Substitutions in a minibinder for a bacterial YCII-related protein

The target is a bacterial YCII-related domain-containing protein: MSTVYIVILTYIKPLEEIDAAIPAHVEWLKKGYAEGIFLASGRRVPRNGGVILAKSESLASLEERLREDPFQRLKLATADIIPFEPSMKTERLANVF

The starting design is a helical minibinder of 63 residues: SLAEAIRRMKEASDDAERRAALAEFRELIREQGLEEDLAASLRFFESLTEEEWREYFRNYYNQ

The two are predicted to dock like this:
Amino acid sequence: MSTVYIVILTYIKPLEEIDAAIPAHVEWLKKGYAEGIFLASGRRVPRNGGVILAKSESLASLEERLREDPFQRLKLATADIIPFEPSMKTERLANVF
Amino acid sequence: SLAEAIRRMKEASDDAERRAALAEFRELIREQGLEEDLAASLRFFESLTEEEWREYFRNYYNQ
């Protein structure tokens, strides 16, 4: 059973500054998806941040990856990480985690 | 500020204003030493048509 991570991003700057960095943030996200680390991501409702669902080898590895996120490097958002071990999941996710 | 540059891009009413706002954004990135962190943002904004530009600032959902 592998650990799955919920990354909660919370904006701490005006939305205009966030908007300036979103394309760079998306490029960073694409690397995580290409490596099989990120499983899903999206905007929070209301728009005060985002959420990333990740399958990482460890918390430390995920933290290293997050340090390269333009939102982190530019101090535009905080990141909170919630590890969990999925013990119940729908059949459609059985091969995902 | 970067916030002002983005606001200027959002408020641009024609292609000339859009290009002027982009030039300011590029210069601010250079002046503040943010080329590495925001290069992808600059490339993205520079690639947009005027129509795509207006749509981006209304409906972007990508975090």

The site centres on a target helix that exposes the small, nonpolar Ala20, Ala21, Pro23 and Ala24, flanked by the acidic Glu16, Asp19 and Glu27. Another target helix supplies Arg73 and Leu74, and nearby strands add Tyr11 and Arg43.

The binder covers this surface mainly with its third helix, using Asp37, Leu38, Ala40, Ser41, Phe44 and Phe45. Ile6 and Phe25 join from the first and second helices, and the tail reaches the target's strands. All the structures here, and every gain, loss or tie, are computational estimates rather than measurements.

Trial 1 makes Y56F in the binder's fourth helix, and predicted binding is preserved. The tyrosine only grazes target Asp19, Ile22 and Pro23, while phenylalanine settles against Pro23. Elsewhere, binder Gln63 loses contact with target Arg43. The hydroxyl seems dispensable, but a tie is not carried forward, so the starting design remains the current lead.

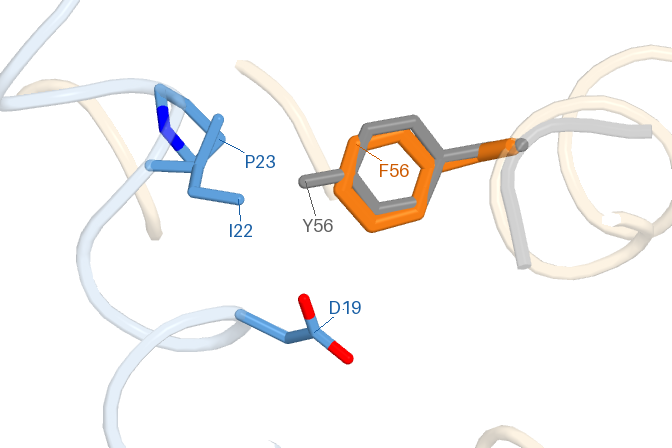
Y56F beside target Asp19, Ile22 and Pro23, with the old side chain in gray, the new one in orange and target residues in blue. Throughout, dashed lines are the polar contacts of just the one model drawn; a bond that most other predictions lack is treated as absent in the text.

Trial 2 is S41D, in the third helix, and computed affinity falls far below that of the current lead. Ser41 lies against target Pro23 and hydrogen bonds to the backbone of Ala20 and Ala24. With aspartate, the binder has no reliable placement on the target. A carboxylate cannot donate a hydrogen bond as serine's hydroxyl does, and burying its charge is probably costly.

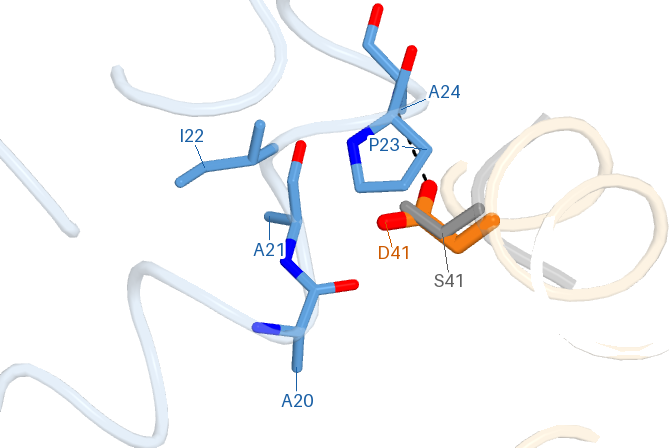
S41D with the target stretch from Ala20 to Ala24.

F44Y, in trial 3, leaves modelled binding where it was. Either ring rests on target Pro23 from the third helix. Aromatic faces pair well with proline rings, and the added hydroxyl appears neither to help nor to interfere.

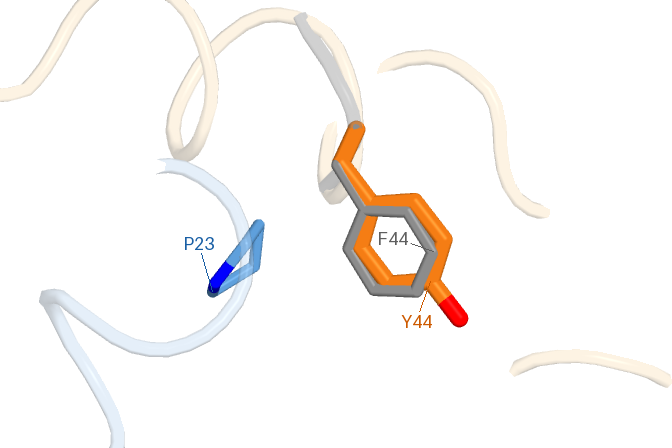
F44Y next to target Pro23.

Trial 4 puts I6K in the first helix, and predicted binding is impaired. Ile6 sits against target Glu16 and Ala20, whereas the lysine variant's position on the target is uncertain. A positive charge might look attractive near Glu16, but covering Ala20 with a branched, nonpolar side chain seems to matter more.

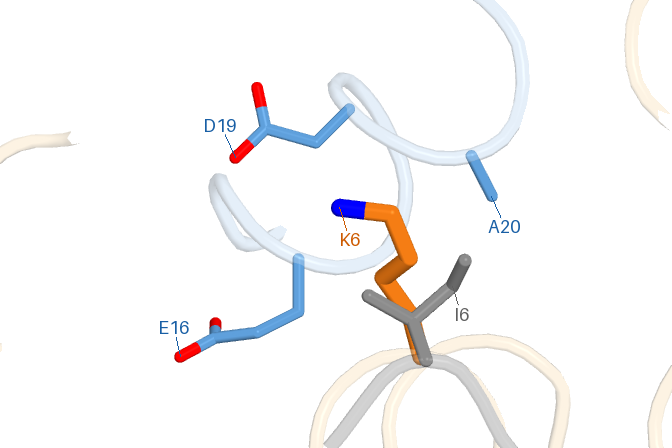
I6K with target Glu16, Asp19 and Ala20.

Trial 5 makes L34I at the start of the third helix, and affinity improves in silico. Leucine hardly reaches target Leu74, while isoleucine packs against it. Branching closer to the backbone plausibly puts nonpolar surface where Leu74 can use it. The gain comes even though binder Gln63 loses contact with target Arg43, and this variant becomes the current lead.

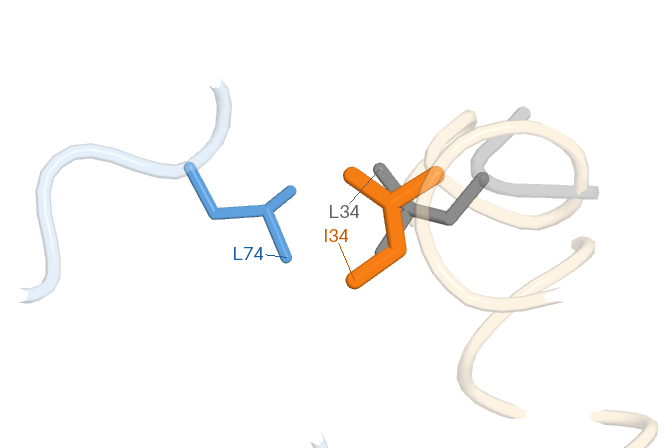
L34I next to target Leu74.

Trial 6 follows with I34V, which does not move predicted binding. Valine keeps the contact with target Leu74, although the current lead's salt bridge from binder Arg7 to target Glu16 disappears. Valine and isoleucine both branch at the beta carbon, which suggests that shape counts for more than length here. Ile34 stays.

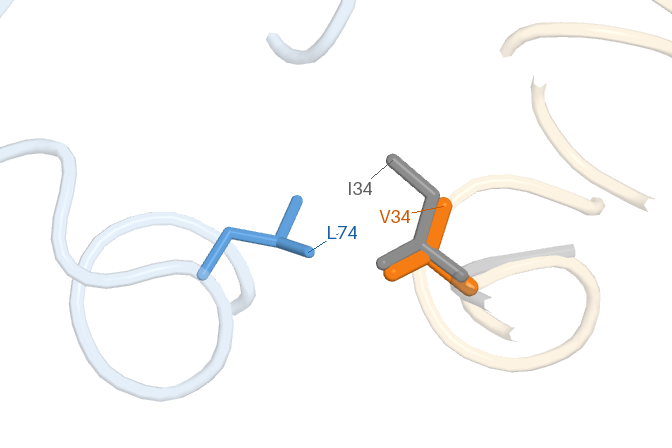
I34V next to target Leu74.

In trial 7, binding under Y61H is expected to hold steady. Neither residue makes a lasting target contact from this tail position, so at this stage there is little to gain or lose locally. Binder Arg7 again loses its salt bridge, at no evident cost.

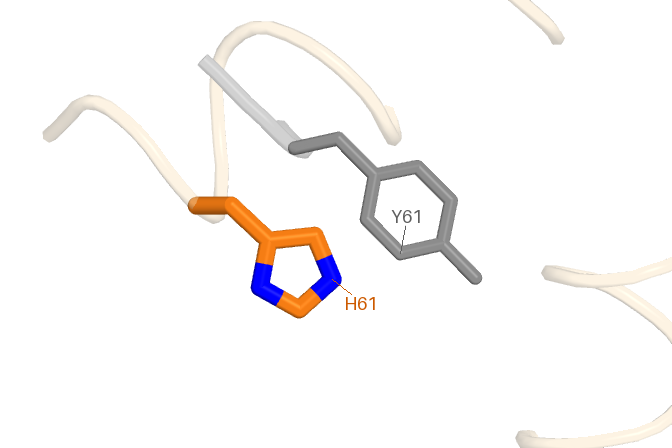
Y61H, with no target residue close enough to draw.

Trial 8 combines F44E/F45I/Y60V, and computed affinity drops sharply. In the current lead, both phenylalanines press on target Pro23, and Tyr60 in the tail meets target Asp19. The variant yields no convincing complex. Stripping both rings from the proline while adding a charge is a likely cause, though the substitutions cannot be judged separately.

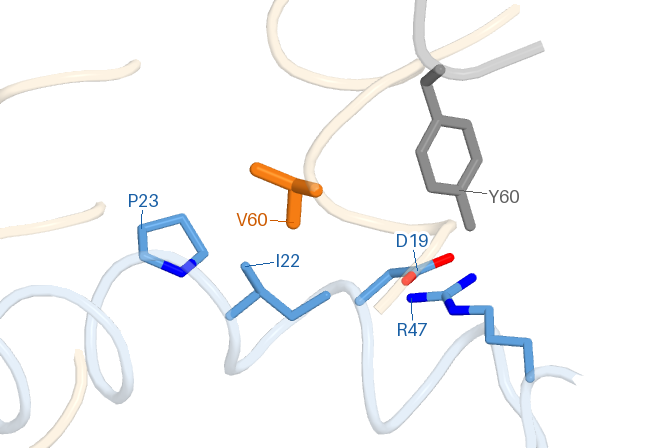
Y60V, with the variant laid onto the earlier design's pose, near target Asp19, Ile22, Pro23 and Arg47.

Trial 9, R43H in the binder's third helix, makes no real difference to modelled binding. Binder Arg43 forms a salt bridge with target Glu27, and histidine keeps no regular contact. The bridge from binder Arg7 goes too. Such ion pairs may contribute little because water solvates the separated charges well.

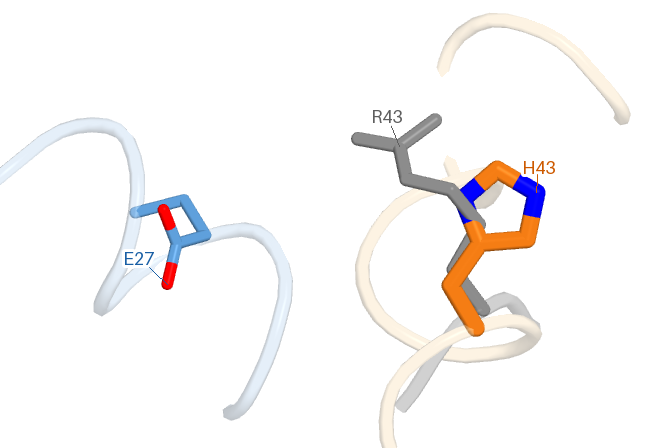
Binder substitution R43H beside target Glu27.

Trial 10 makes D37E, also in the third helix, and predicted binding is maintained. Both acids lie against target Arg73 and Leu74 and form a salt bridge with the arginine. Its long, flexible side chain presumably accommodates the extra methylene.

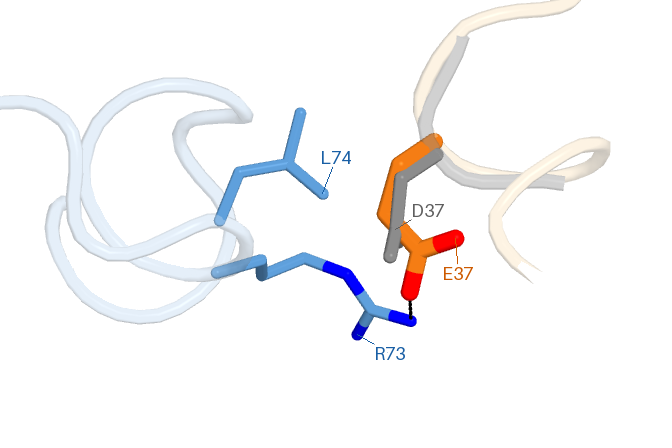
D37E with target Arg73 and Leu74.

Trial 11 places E27R in the binder's second helix, and computed affinity is on par with the current lead. Neither side chain engages the target consistently, which probably explains why even a charge reversal is tolerated. The bridge between binder Arg7 and target Glu16 is lost here as well.

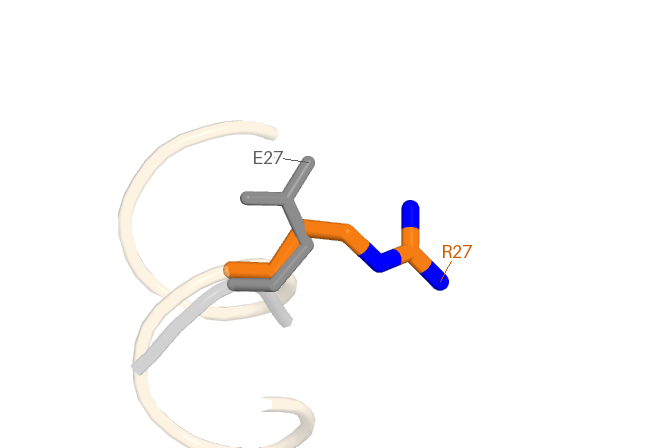
Binder substitution E27R, with no target residue near enough to show.

Y60A, in trial 12, leaves predicted binding about the same. Alanine gives up the tyrosine's contact with target Asp19. Meanwhile, binder Phe45 gains contact with target Ala20, and binder Tyr56 hydrogen bonds to the backbone of Asp19. These changes may offset one another, and the current lead keeps Tyr60.

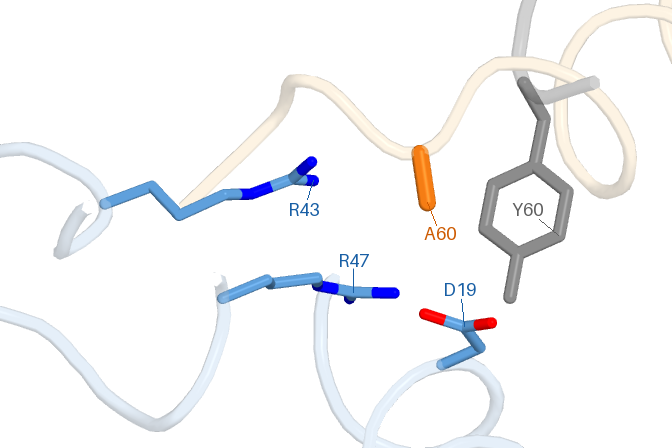
Y60A with target Asp19, Arg43 and Arg47.

Trial 13 combines D37K/A40Q/Y60W, and predicted binding is severely impaired. Before the change, Asp37 pairs with target Arg73, Ala40 fits against target Ala24 and Glu27, and Tyr60 meets target Asp19. Afterwards, no dependable bound arrangement emerges. Lysine could repel Arg73, and glutamine or tryptophan could crowd the interface, but their shares of the loss are unknown.

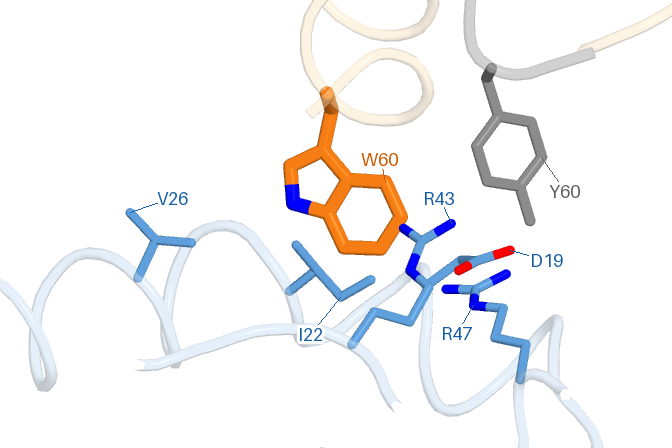
Y60W, with the variant laid onto the earlier design's pose, near target Asp19, Ile22, Val26, Arg43 and Arg47.

Trial 14 is A40Y/F45M/Y60R, and affinity declines steeply in silico. Tyr40 keeps alanine's contacts, reaches target Pro23 and hydrogen bonds to target Glu27. Met45, however, loses the phenylalanine's hold on Pro23 and only brushes target Ala20. Arg60 trades target Asp19 for Ile22 and sits near the target's Arg43 and Arg47, while the binder's own Arg7 and Arg43 lose their salt bridges. Charge repulsion and the missing ring plausibly outweigh the new contacts, though neither is tested alone.

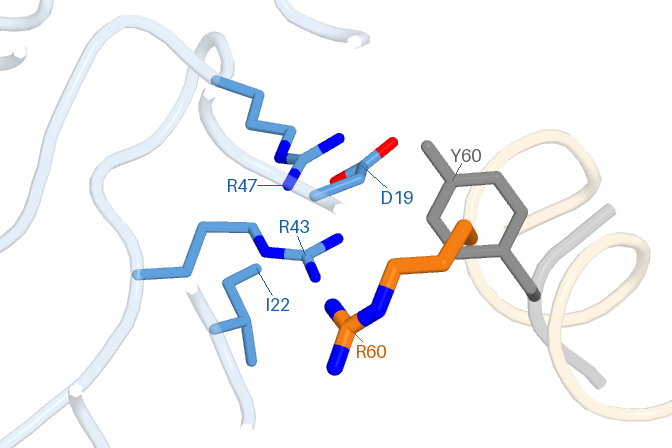
Y60R with target Asp19, Ile22, Arg43 and Arg47.

Trial 15, R7Q in the first helix, has no appreciable effect on modelled binding. Arginine's salt bridge to target Glu16 is removed, and glutamine finds no stable target partner. This directly supports the earlier hints that the bridge is optional.

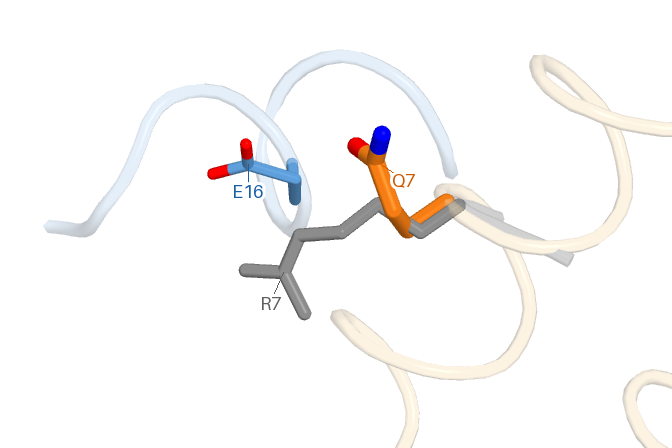
R7Q next to target Glu16.

Trial 16 combines R18Y/F25L/F57M, and predicted binding is improved. In the second helix, position 18 has no persistent target contact before or after, and Leu25 gives up the phenylalanine's contact with target Ala20. In the fourth helix, Met57 just reaches target Asp19, where Phe57 had no regular partner. Binder Phe45 gains contact with Ala20, while binder Arg7 and Arg43 lose their salt bridges. The helices may settle differently, but the contacts do not clearly explain the gain. All three substitutions join Ile34 in the current lead.

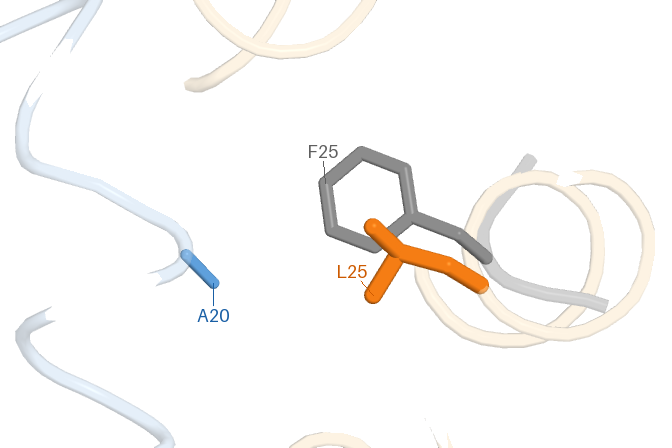
F25L next to target Ala20.

Trial 17 makes Y60G, and computed affinity rises above that of the current lead. By now Tyr60 only skims target Ile22 and Arg43, and glycine makes no sustained contact, so the benefit seems indirect. Glycine permits backbone angles that other residues disfavor and may help the tail settle. That would fit the tie with alanine, although alanine was tried in an earlier design. Gly60 is carried forward.

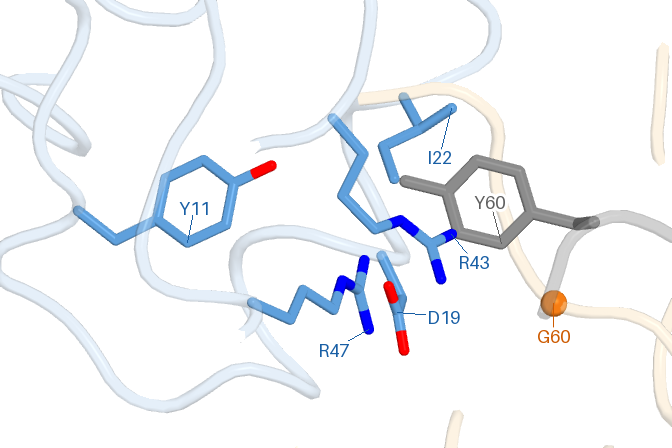
Y60G with target Tyr11, Asp19, Ile22, Arg43 and Arg47.

Trial 18, A40L/F45L/Y61K, greatly weakens predicted binding. In the current lead, Ala40 nestles against target Ala24 and Glu27, and Phe45 covers target Ala20 and Pro23. Tyr61 now lies against target Asp19 and Ile22, with its backbone hydrogen bonded to target Arg43. The variant cannot be placed with confidence. Crowding at position 40, the loss of two rings and a lysine near the target's arginines could each contribute.

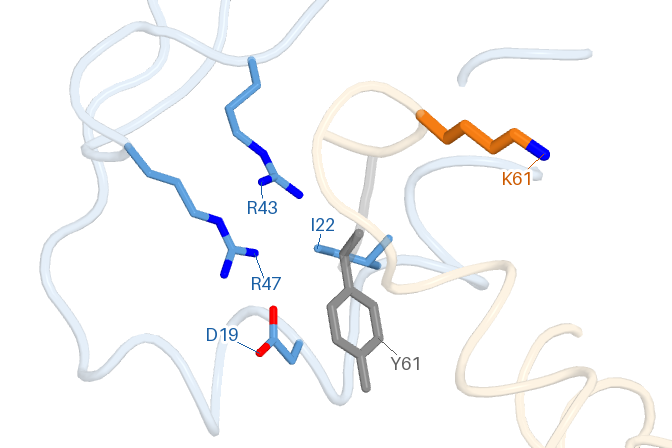
Y61K, with the variant laid onto the earlier design's pose, near target Asp19, Ile22, Arg43 and Arg47.

The best design overall comes from trial 17 and carries R18Y/F25L/L34I/F57M/Y60G: SLAEAIRRMKEASDDAEYRAALAELRELIREQGIEEDLAASLRFFESLTEEEWREYMRNGYNQ

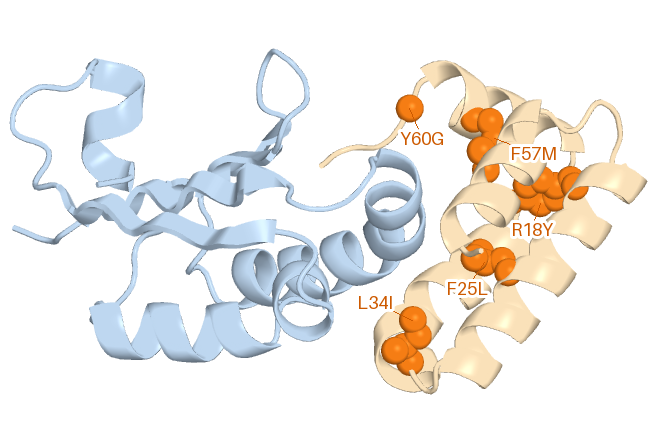
The whole final complex, with the target in pale blue, the binder in pale orange and side chains that differ from the start as orange spheres.

This design is predicted to bind far better than the start, and its interface is modelled with confidence. Beyond the third helix, binder Ala3 meets target Glu16, and binder Lys10 pairs with target Asp19. In the tail, Gln63 forms a backbone hydrogen bond to target Tyr11 and rests against target His25, Leu29 and Gly42.

For this target, the predictions favor a close, mostly nonpolar fit over its Ala20, Pro23 and Ala24. On the binder, that means a small hydrogen bond donor at 41, a hydrophobic residue at 6 and, on evidence from combined substitutions, aromatic rings at 44 and 45 and a small residue at 40. Target Leu74 suits a beta-branched side chain at binder position 34, alongside Leu38, which was never varied. Either acid at 37 serves target Arg73. In the tail, the predictions favor glycine at 60, with Tyr61 next door making the contacts.

The salt bridges from binder Arg7 and Arg43 appear expendable. The clearest things to avoid are aspartate at 41 and lysine at 6. Less certainly, the predictions also argue against bulk at 40, losing the rings over target Pro23, and placing positive charge beside the target's Arg43, Arg47 or Arg73.